Biochemist: The target is a DUF4174 domain-containing protein from Zunongwangia, possibly just one domain of it. Target sequence: MKFLAITILSIMALGNMNAQDNDSYLWENRLVLMLTNSIENSDFKEQLGEFRNKEEELEDRKIVVYQVTPKKYATGISDTPDWNKGDNFYEKFKKSNTPFEIILIGLDGGTKMRKKEFIPADEIFEKIDSMPLRRAELNALKKS
The binder is an 84-residue minibinder. Starting sequence: SEEMKEKIKKIMEKIEIALYKAYKRGILSKQTASAIASEVANKFEGGDENGVSIEDTDDEEKLEKFYEKLEELFEKLERLLESN

Predicted complex (target, then binder):
Amino acid sequence: MKFLAITILSIMALGNMNAQDNDSYLWENRLVLMLTNSIENSDFKEQLGEFRNKEEELEDRKIVVYQVTPKKYATGISDTPDWNKGDNFYEKFKKSNTPFEIILIGLDGGTKMRKKEFIPADEIFEKIDSMPLRRAELNALKKS
Amino acid sequence: SEEMKEKIKKIMEKIEIALYKAYKRGILSKQTASAIASEVANKFEGGDENGVSIEDTDDEEKLEKFYEKLEELFEKLERLLESN
């Protein structure tokens, strides 16, 4: 393909795009999606516990945590969240048939990390801290 | 080469920051800025129908053409930021 820059700039000049869905998190929050086939899954439970007492670290990085099953979802890290039904997050984001999957979505809406098993929270934080917008944010704080 | 891949990664980072700035200044919608960021990432990481991504290729001419296109994109974004 003759590339990216020509096509995208033509779209920008027209001022209207068939872009991805209007999503309020874009450029505001990072998302961590915990996709599980059951809330009783051991990797899911362990991952939820891993975020316990990490509220400050999550908030500092603007992370919204989603708990996602095939039929319902919730935000936050509570063991007993307020579930919402009818969203297709599971179908939209799950790429494997494994019982559990965890995904980091960056500010730009792109998938930055995808794992099929439990991961330490610090691994997620280190990934975010290596990202250009996070590094720019941290450098701005140092200059104050 | 690994040197060229590093140059590509660095300019991809500059593009990401420029897209964020364009959104914050109202030059681009959040959807438009996200679509551009996604297309850049997909071309770098994703295989085309021939199966080899920019990230994984050893084809130096392919790497150089990709870098040149990213440079054009970045220069146009910077020009938009300067004029607004």
Every structure and every binding effect we discuss is a computed prediction; none has been measured.

Biochemist: The first design combines L28F, in the loop after helix 1, with K30Q and Q31W at the start of helix 2. Does it hold on to the target more tightly than the starting design, our first baseline?

Structural biologist: Seemingly not; its predicted grip loosens, so the baseline stands. There, K30 packs against the target's L26 and its backbone hydrogen-bonds to W27, while L28 and Q31 have no lasting contact. With all three changes, the model finds no placement it can trust. Q31W puts a bulky aromatic where a smaller polar side chain sat, which may crowd this edge, but the three changes can't be separated.

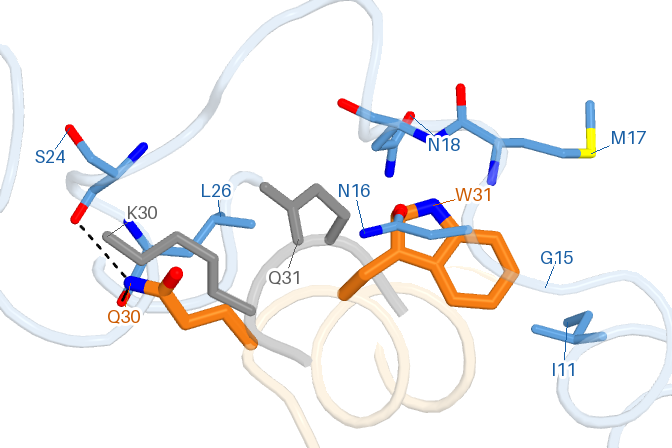
Close-up of K30Q and Q31W, with the old side chains gray, the new ones orange and target residues including I11, G15 and L26 blue. These views use one predicted model apiece and draw its polar contacts as dashes; some don't hold up in repeat predictions, and the text doesn't count them.

Biochemist: I'm curious whether L19I in helix 1, K30I and I36D in helix 2, and L77G in helix 3 together leave the target bound more firmly than the baseline does.

Structural biologist: No, far less firmly by prediction, and none is kept. In the baseline, I36 packs on the target's I8, L19 just grazes W27, and L77 touches nothing steadily. The variant has no reliable pose. I36D probably hurts, since it swaps a greasy side chain for a charged one opposite a greasy target residue, though its share of the loss is unknown.

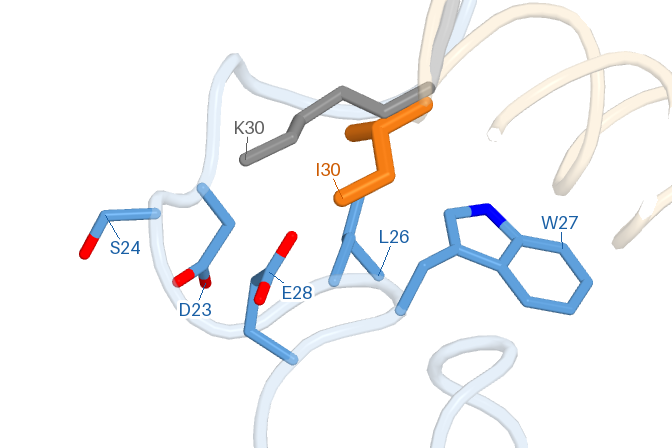
Close-up of K30I, laid onto the earlier design's pose, near the target's L26, W27 and E28.

Biochemist: Is the combination of E16K in helix 1, A37R and E39T in helix 2, and L73Y in helix 3 a gain-of-affinity change?

Structural biologist: No, it is predicted to reduce affinity greatly, and the baseline is unchanged. E16 packs on the target's W27, D108, P132 and L133, despite its negative charge lying close to that of D108. A37 also packs on D108. On paper, K16 and R37 could attract D108, yet no dependable pose emerges. Perhaps two long, charged side chains are too bulky here, but E39T and L73Y came along too.

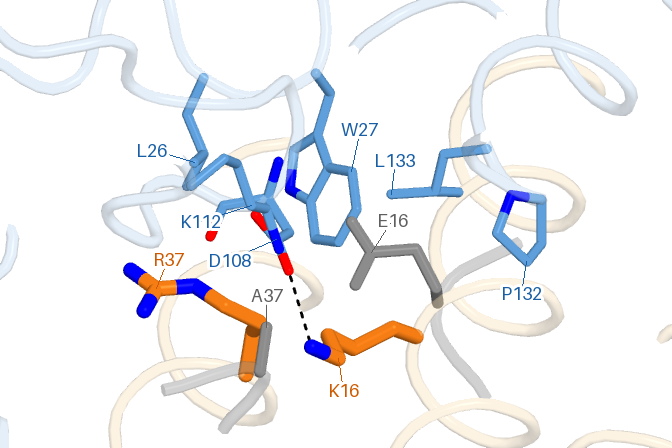
Close-up of E16K and A37R, with the target's W27, D108, P132 and L133.

Biochemist: Next is a single change, A35Y, in helix 2. Could you help me understand its effect on how well the binder recognises the target?

Structural biologist: Recognition suffers in the prediction, so A35 stays. The alanine makes no steady contact, whereas Y35 packs on the target's I11. The binder also shifts in the model. A large aromatic may need the binder to move to fit, so a new contact at one position need not mean a better interface overall.

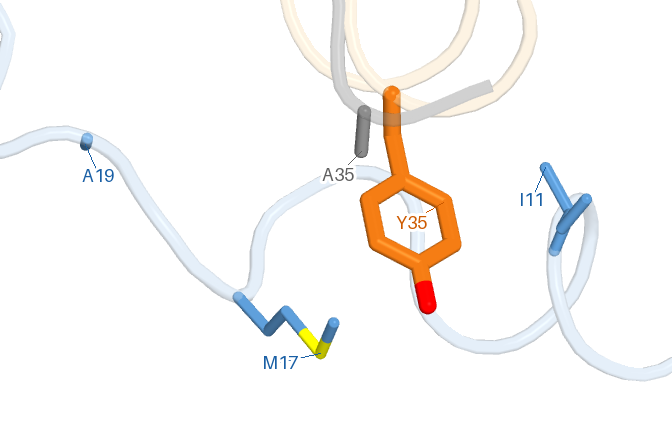
Close-up of A35Y, with the target's I11, M17 and A19.

Biochemist: E13D shortens an acidic side chain in helix 1. Does the variant hold the target more tightly?

Structural biologist: Seemingly yes; it is predicted to bind better, and D13 joins the baseline. Before and after, this residue packs on the target's P132 and forms a salt bridge with R135. The pose shifts, but the listed contacts don't explain the gain. What can be said is that the shorter acid keeps the negative charge facing R135.

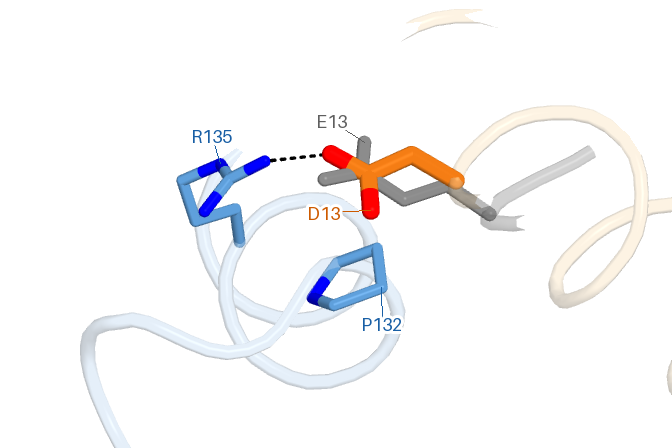
Close-up of E13D, with the target's P132 and R135.

Biochemist: With D13 in place, would E16H in helix 1 leave the target bound more firmly than the baseline?

Structural biologist: No, less firmly by prediction, so E16 remains. H16 still packs on the target's W27 and D108 and gains a hydrogen bond to D108, but it no longer packs on P132 or L133. Elsewhere, I17 picks up L133 and Q31 hydrogen-bonds to D23, while I36 loses I8. The likely lesson is that one new polar contact doesn't repay the loss of broad packing.

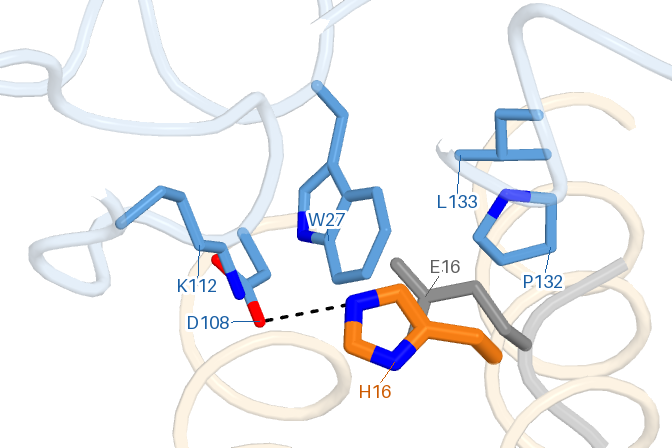
Close-up of E16H, with the target's W27, D108, P132 and L133.

Biochemist: Is E16D a gain-of-affinity substitution when combined with S29R, in the loop before helix 2, and K69R, in helix 3?

Structural biologist: No, predicted affinity falls, and the baseline stays put. D16 keeps the unfavourable closeness to the target's D108 but loses W27, P132 and L133, plausibly because it is shorter. R29 finds no steady partner, and R69 loses the contact K69 made with M1. The pose also moves: D13 gives up its salt bridge with R135 and I36 leaves I8, though I17 gains L133 and L19 gains W27. The cost can't be pinned on one change.

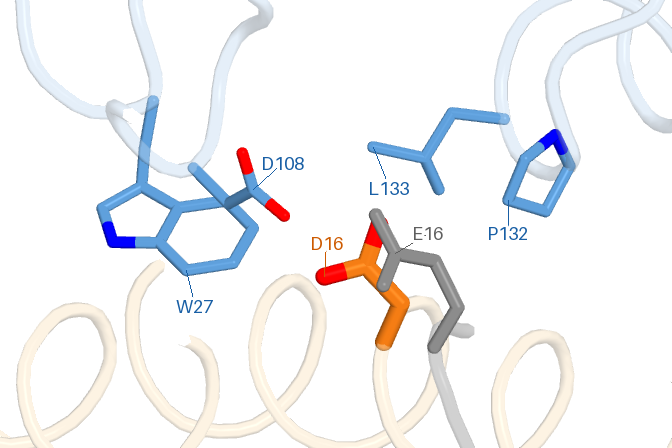
Close-up of E16D, with the target's W27, D108, P132 and L133.

Biochemist: What do Q31N and A37P in helix 2, with F66V and K69L in helix 3, do to recognition of the target?

Structural biologist: Recognition suffers badly in the prediction, and all four are dropped. In the baseline, Q31 lightly touches the target's D23 and L26, A37 packs on D108, F66 brushes M1, and K69 packs on M1. The variant yields no pose worth trusting. Proline fits poorly inside a helix, so A37P is a plausible culprit, but the others were never tested apart from it.

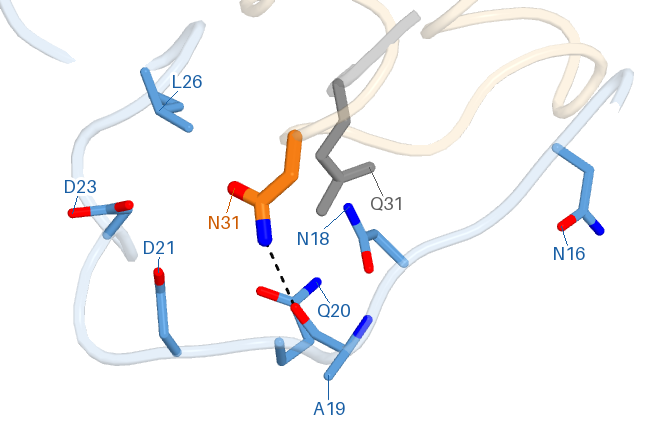
Close-up of Q31N, with target residues including D21, D23 and L26.

Biochemist: Now E16Q and I17M in helix 1, with E39L and K43Q in helix 2. Does this design grip the target more tightly?

Structural biologist: Seemingly not; its predicted grip is far looser, and the baseline holds. E16Q would remove the like charge near the target's D108 while staying almost the same size. Even so, the model cannot place the binder with confidence. I17 had packed on P132 and E39 on L4, while K43 had no steady contact. No single change can be blamed; the result only shows that removing the charge at 16 doesn't rescue this combination.

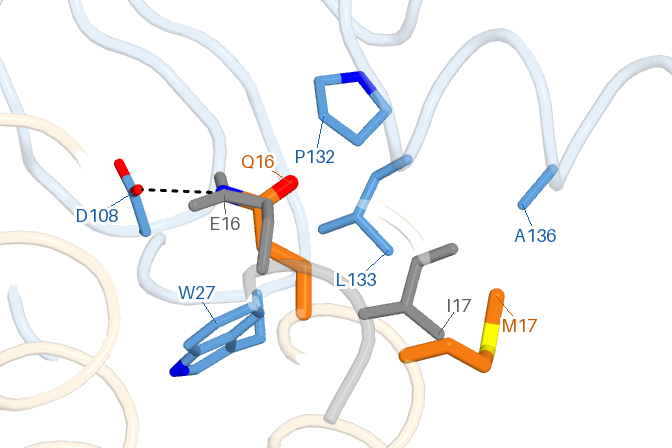
Close-up of E16Q and I17M, with the target's W27, D108, P132 and L133.

Biochemist: I'd like your view on E16V in helix 1, S29Q in the loop, and V40I and K43I in helix 2. Is the target bound more firmly than by the baseline?

Structural biologist: No, less firmly in the prediction, so none is carried forward. V16 still packs on the target's P132 and L133 but loses W27 and D108, perhaps because valine is smaller. There are gains: Q29 packs on G15, I43 packs on L4, I40 grazes L4, Q31 packs on and hydrogen-bonds to D23, and E39 packs on T7. The pose shifts as well, and these extra contacts evidently don't make up the difference.

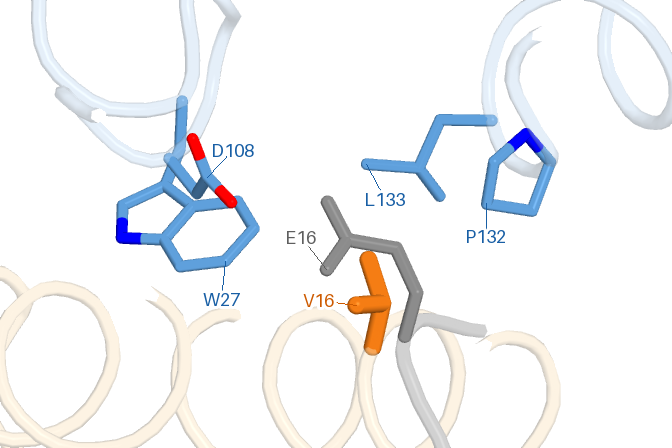
Close-up of E16V, with the target's W27, D108, P132 and L133.

Biochemist: Is the set of Q31I and A37F in helix 2, and F66R and L70M in helix 3, a gain-of-affinity change?

Structural biologist: No, predicted affinity drops sharply, and the baseline is kept. I31 now packs on the target's D21, an awkward match of greasy and charged side chains. F37 still packs on D108, as A37 did. R66 and M70 lose the light touches on M1. As the pose shifts, S34 gains W27, but E16 loses D108 and P132. That loss of packing probably matters, though its cause among the four changes is unclear.

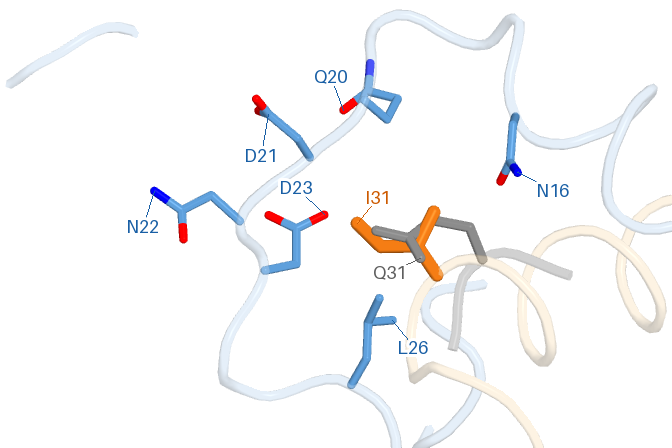
Close-up of Q31I, with target residues including D21, D23 and L26.

Biochemist: How is recognition affected by Y20D in helix 1, S29D in the loop, A35L in helix 2 and L80I in helix 3?

Structural biologist: Recognition suffers greatly in the prediction, so the baseline is untouched. Y20 packs on the target's W27 and L133, A35 on I11, and L80 lightly on M12; S29 makes no steady contact. No credible pose survives the changes. Y20D is a likely contributor, because it replaces an aromatic with a small charged group beside W27 and L133, but it wasn't tested alone.

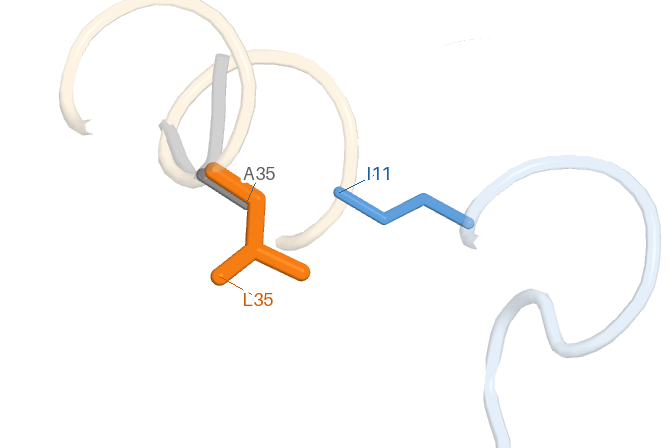
Close-up of A35L, laid onto the earlier design's pose, with the target's I11.

Biochemist: S29E in the loop, A33M in helix 2 and L70E in helix 3 come next. Does this version hold on more tightly?

Structural biologist: Seemingly not; the predicted grip is much weaker, and the baseline remains. M33 keeps the target's W27 and adds D108, while E29 and E70 have no steady contacts. The pose shifts: E16 forms a salt bridge with K112, S38 hydrogen-bonds to the backbone of G109, and A41 packs on G110. In exchange, D13 loses R135, E16 loses D108, and K30's backbone loses its bond to W27. The larger methionine may push the helix out of place.

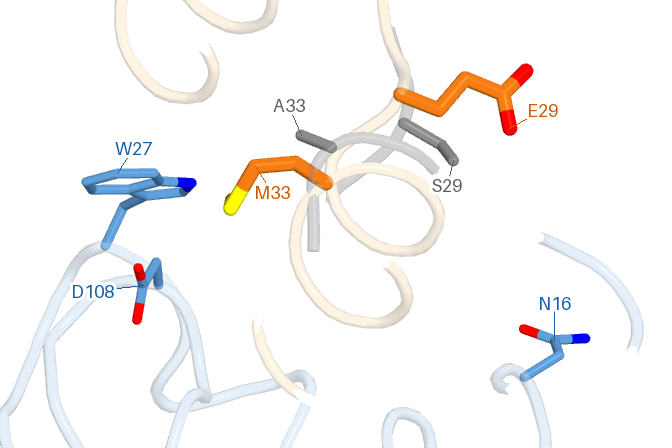
Close-up of A33M and S29E, with the target's N16, W27 and D108.

Biochemist: Would K30S and T32A in helix 2, plus E49N in the loop before helix 3, bind the target more firmly than the baseline?

Structural biologist: Yes, more firmly by prediction, and all three enter the baseline. S30 keeps the packing on the target's L26 and the backbone hydrogen bond to W27. A32 only brushes I11 and M12, where T32 had packed on I11, and N49 has no steady contact. The pose shifts, with L19 now packing on W27 and Y23 on E28. Those contacts may help, but the gain belongs to the trio.

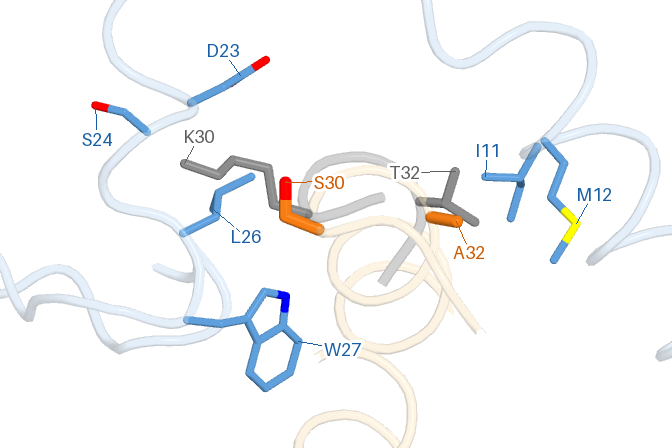
Close-up of K30S and T32A, with the target's I11, M12, L26 and W27.

Biochemist: A35Y returns, now with S38I in helix 2, S53G in the loop and K76Q in helix 3. Is this combination a gain-of-affinity change?

Structural biologist: Yes, predicted affinity improves, and all four join the baseline. Y35 packs on the target's I11 and L14, I38 packs on G109 and G110, and Q76 packs on I8 and hydrogen-bonds to its backbone. G53 touches nothing steadily. The shifted pose also brings a salt bridge from D48 to R114 and packing of L77 on I8, while Y23 stops packing on E28. The added greasy contacts probably help, but no single change earns the credit. A35Y looked unfavourable alone, so its value seems to depend on its surroundings.

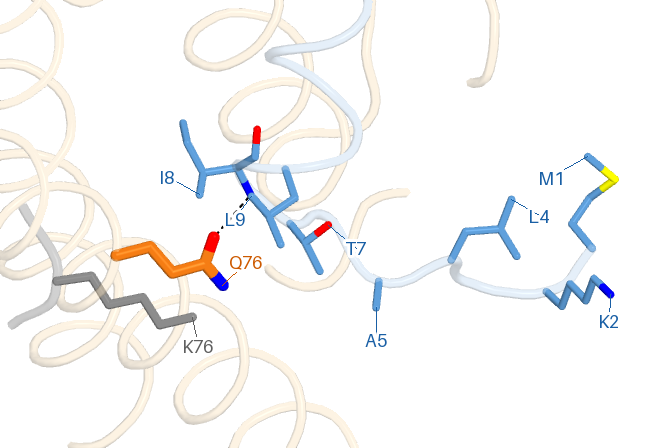
Close-up of K76Q, with target residues including L4, T7 and I8.

Biochemist: Finally, S30K and N49E go back to the starting residues, and Q76K does the same in helix 3. What happens to recognition?

Structural biologist: Recognition looks essentially the same in the prediction, so the baseline is retained. K30 keeps L26 and the backbone bond to W27, and adds packing on the target's D23 and a hydrogen bond to its backbone. E49 turns N49's hydrogen bond with K95 into a salt bridge. Against that, K76 barely reaches I8, L19 and A37 lose W27, and Y23 loses its hydrogen bond to E28. Gains and losses seem to cancel.

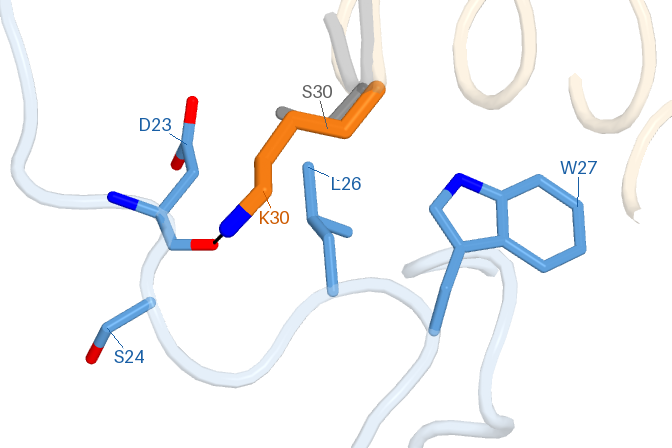
Close-up of S30K, with the target's D23, S24, L26 and W27.

Biochemist: Which design is best overall, then?

Structural biologist: The one carrying E13D, K30S, T32A, A35Y, S38I, E49N, S53G and K76Q. It is predicted to bind far better than the starting design. Final sequence: SEEMKEKIKKIMDKIEIALYKAYKRGILSSQAASYIAIEVANKFEGGDNNGVGIEDTDDEEKLEKFYEKLEELFEQLERLLESN

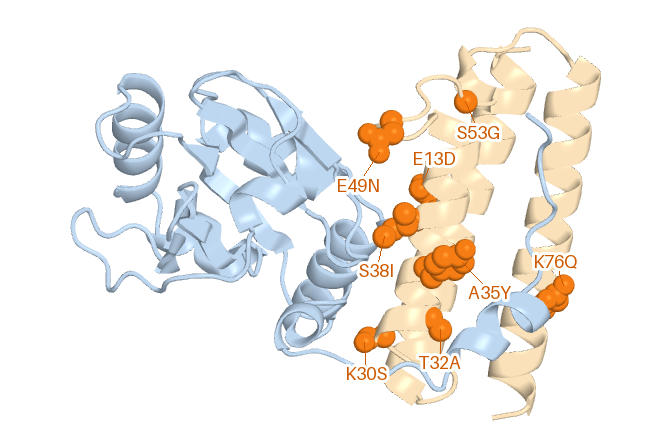
The whole final complex, with the target pale blue, the binder pale orange and the side chains that differ from the start shown as orange spheres.

Biochemist: What do the predictions say this target wants from a binder?

Structural biologist: They favor a greasy, partly aromatic face with a few well-placed polar groups. In helix 1, Y20 and Y23 lie against the target's W27, and Y23 also bonds to E28. Position 16 favors glutamate: histidine alone is predicted to be worse, and every combination replacing E16 also loses ground. Its broad packing seems to outweigh the nearby charge of D108. At 13, a short acid is favored beside P132 and R135, although the final model shows only the P132 packing.

In helix 2, keep position 33 small against W27 and keep S34, whose side chain bonds to the backbone of D108. Small A37 also suits its place by D108; proline, arginine and phenylalanine there all came in losing combinations. A greasy I36 faces I11, and I38 covers G109 and G110. Y35 reaches I11 and L14, but is favored only in its later setting. Position 30 accepts serine or lysine, provided the backbone bond to W27 survives.

In helix 3, L73, L77 and L80 offer greasy contact to I8, with Q76 adding a polar one. Nearby, D48 pairs with R114, and position 49 can meet K95 as asparagine or glutamate.

What the predictions advise against is putting charge where the binder meets W27, L133 or I8, breaking helix 2, or trading broad packing for a single new contact. Several of these warnings rest on changes made together, so they are best treated as leads to test one at a time.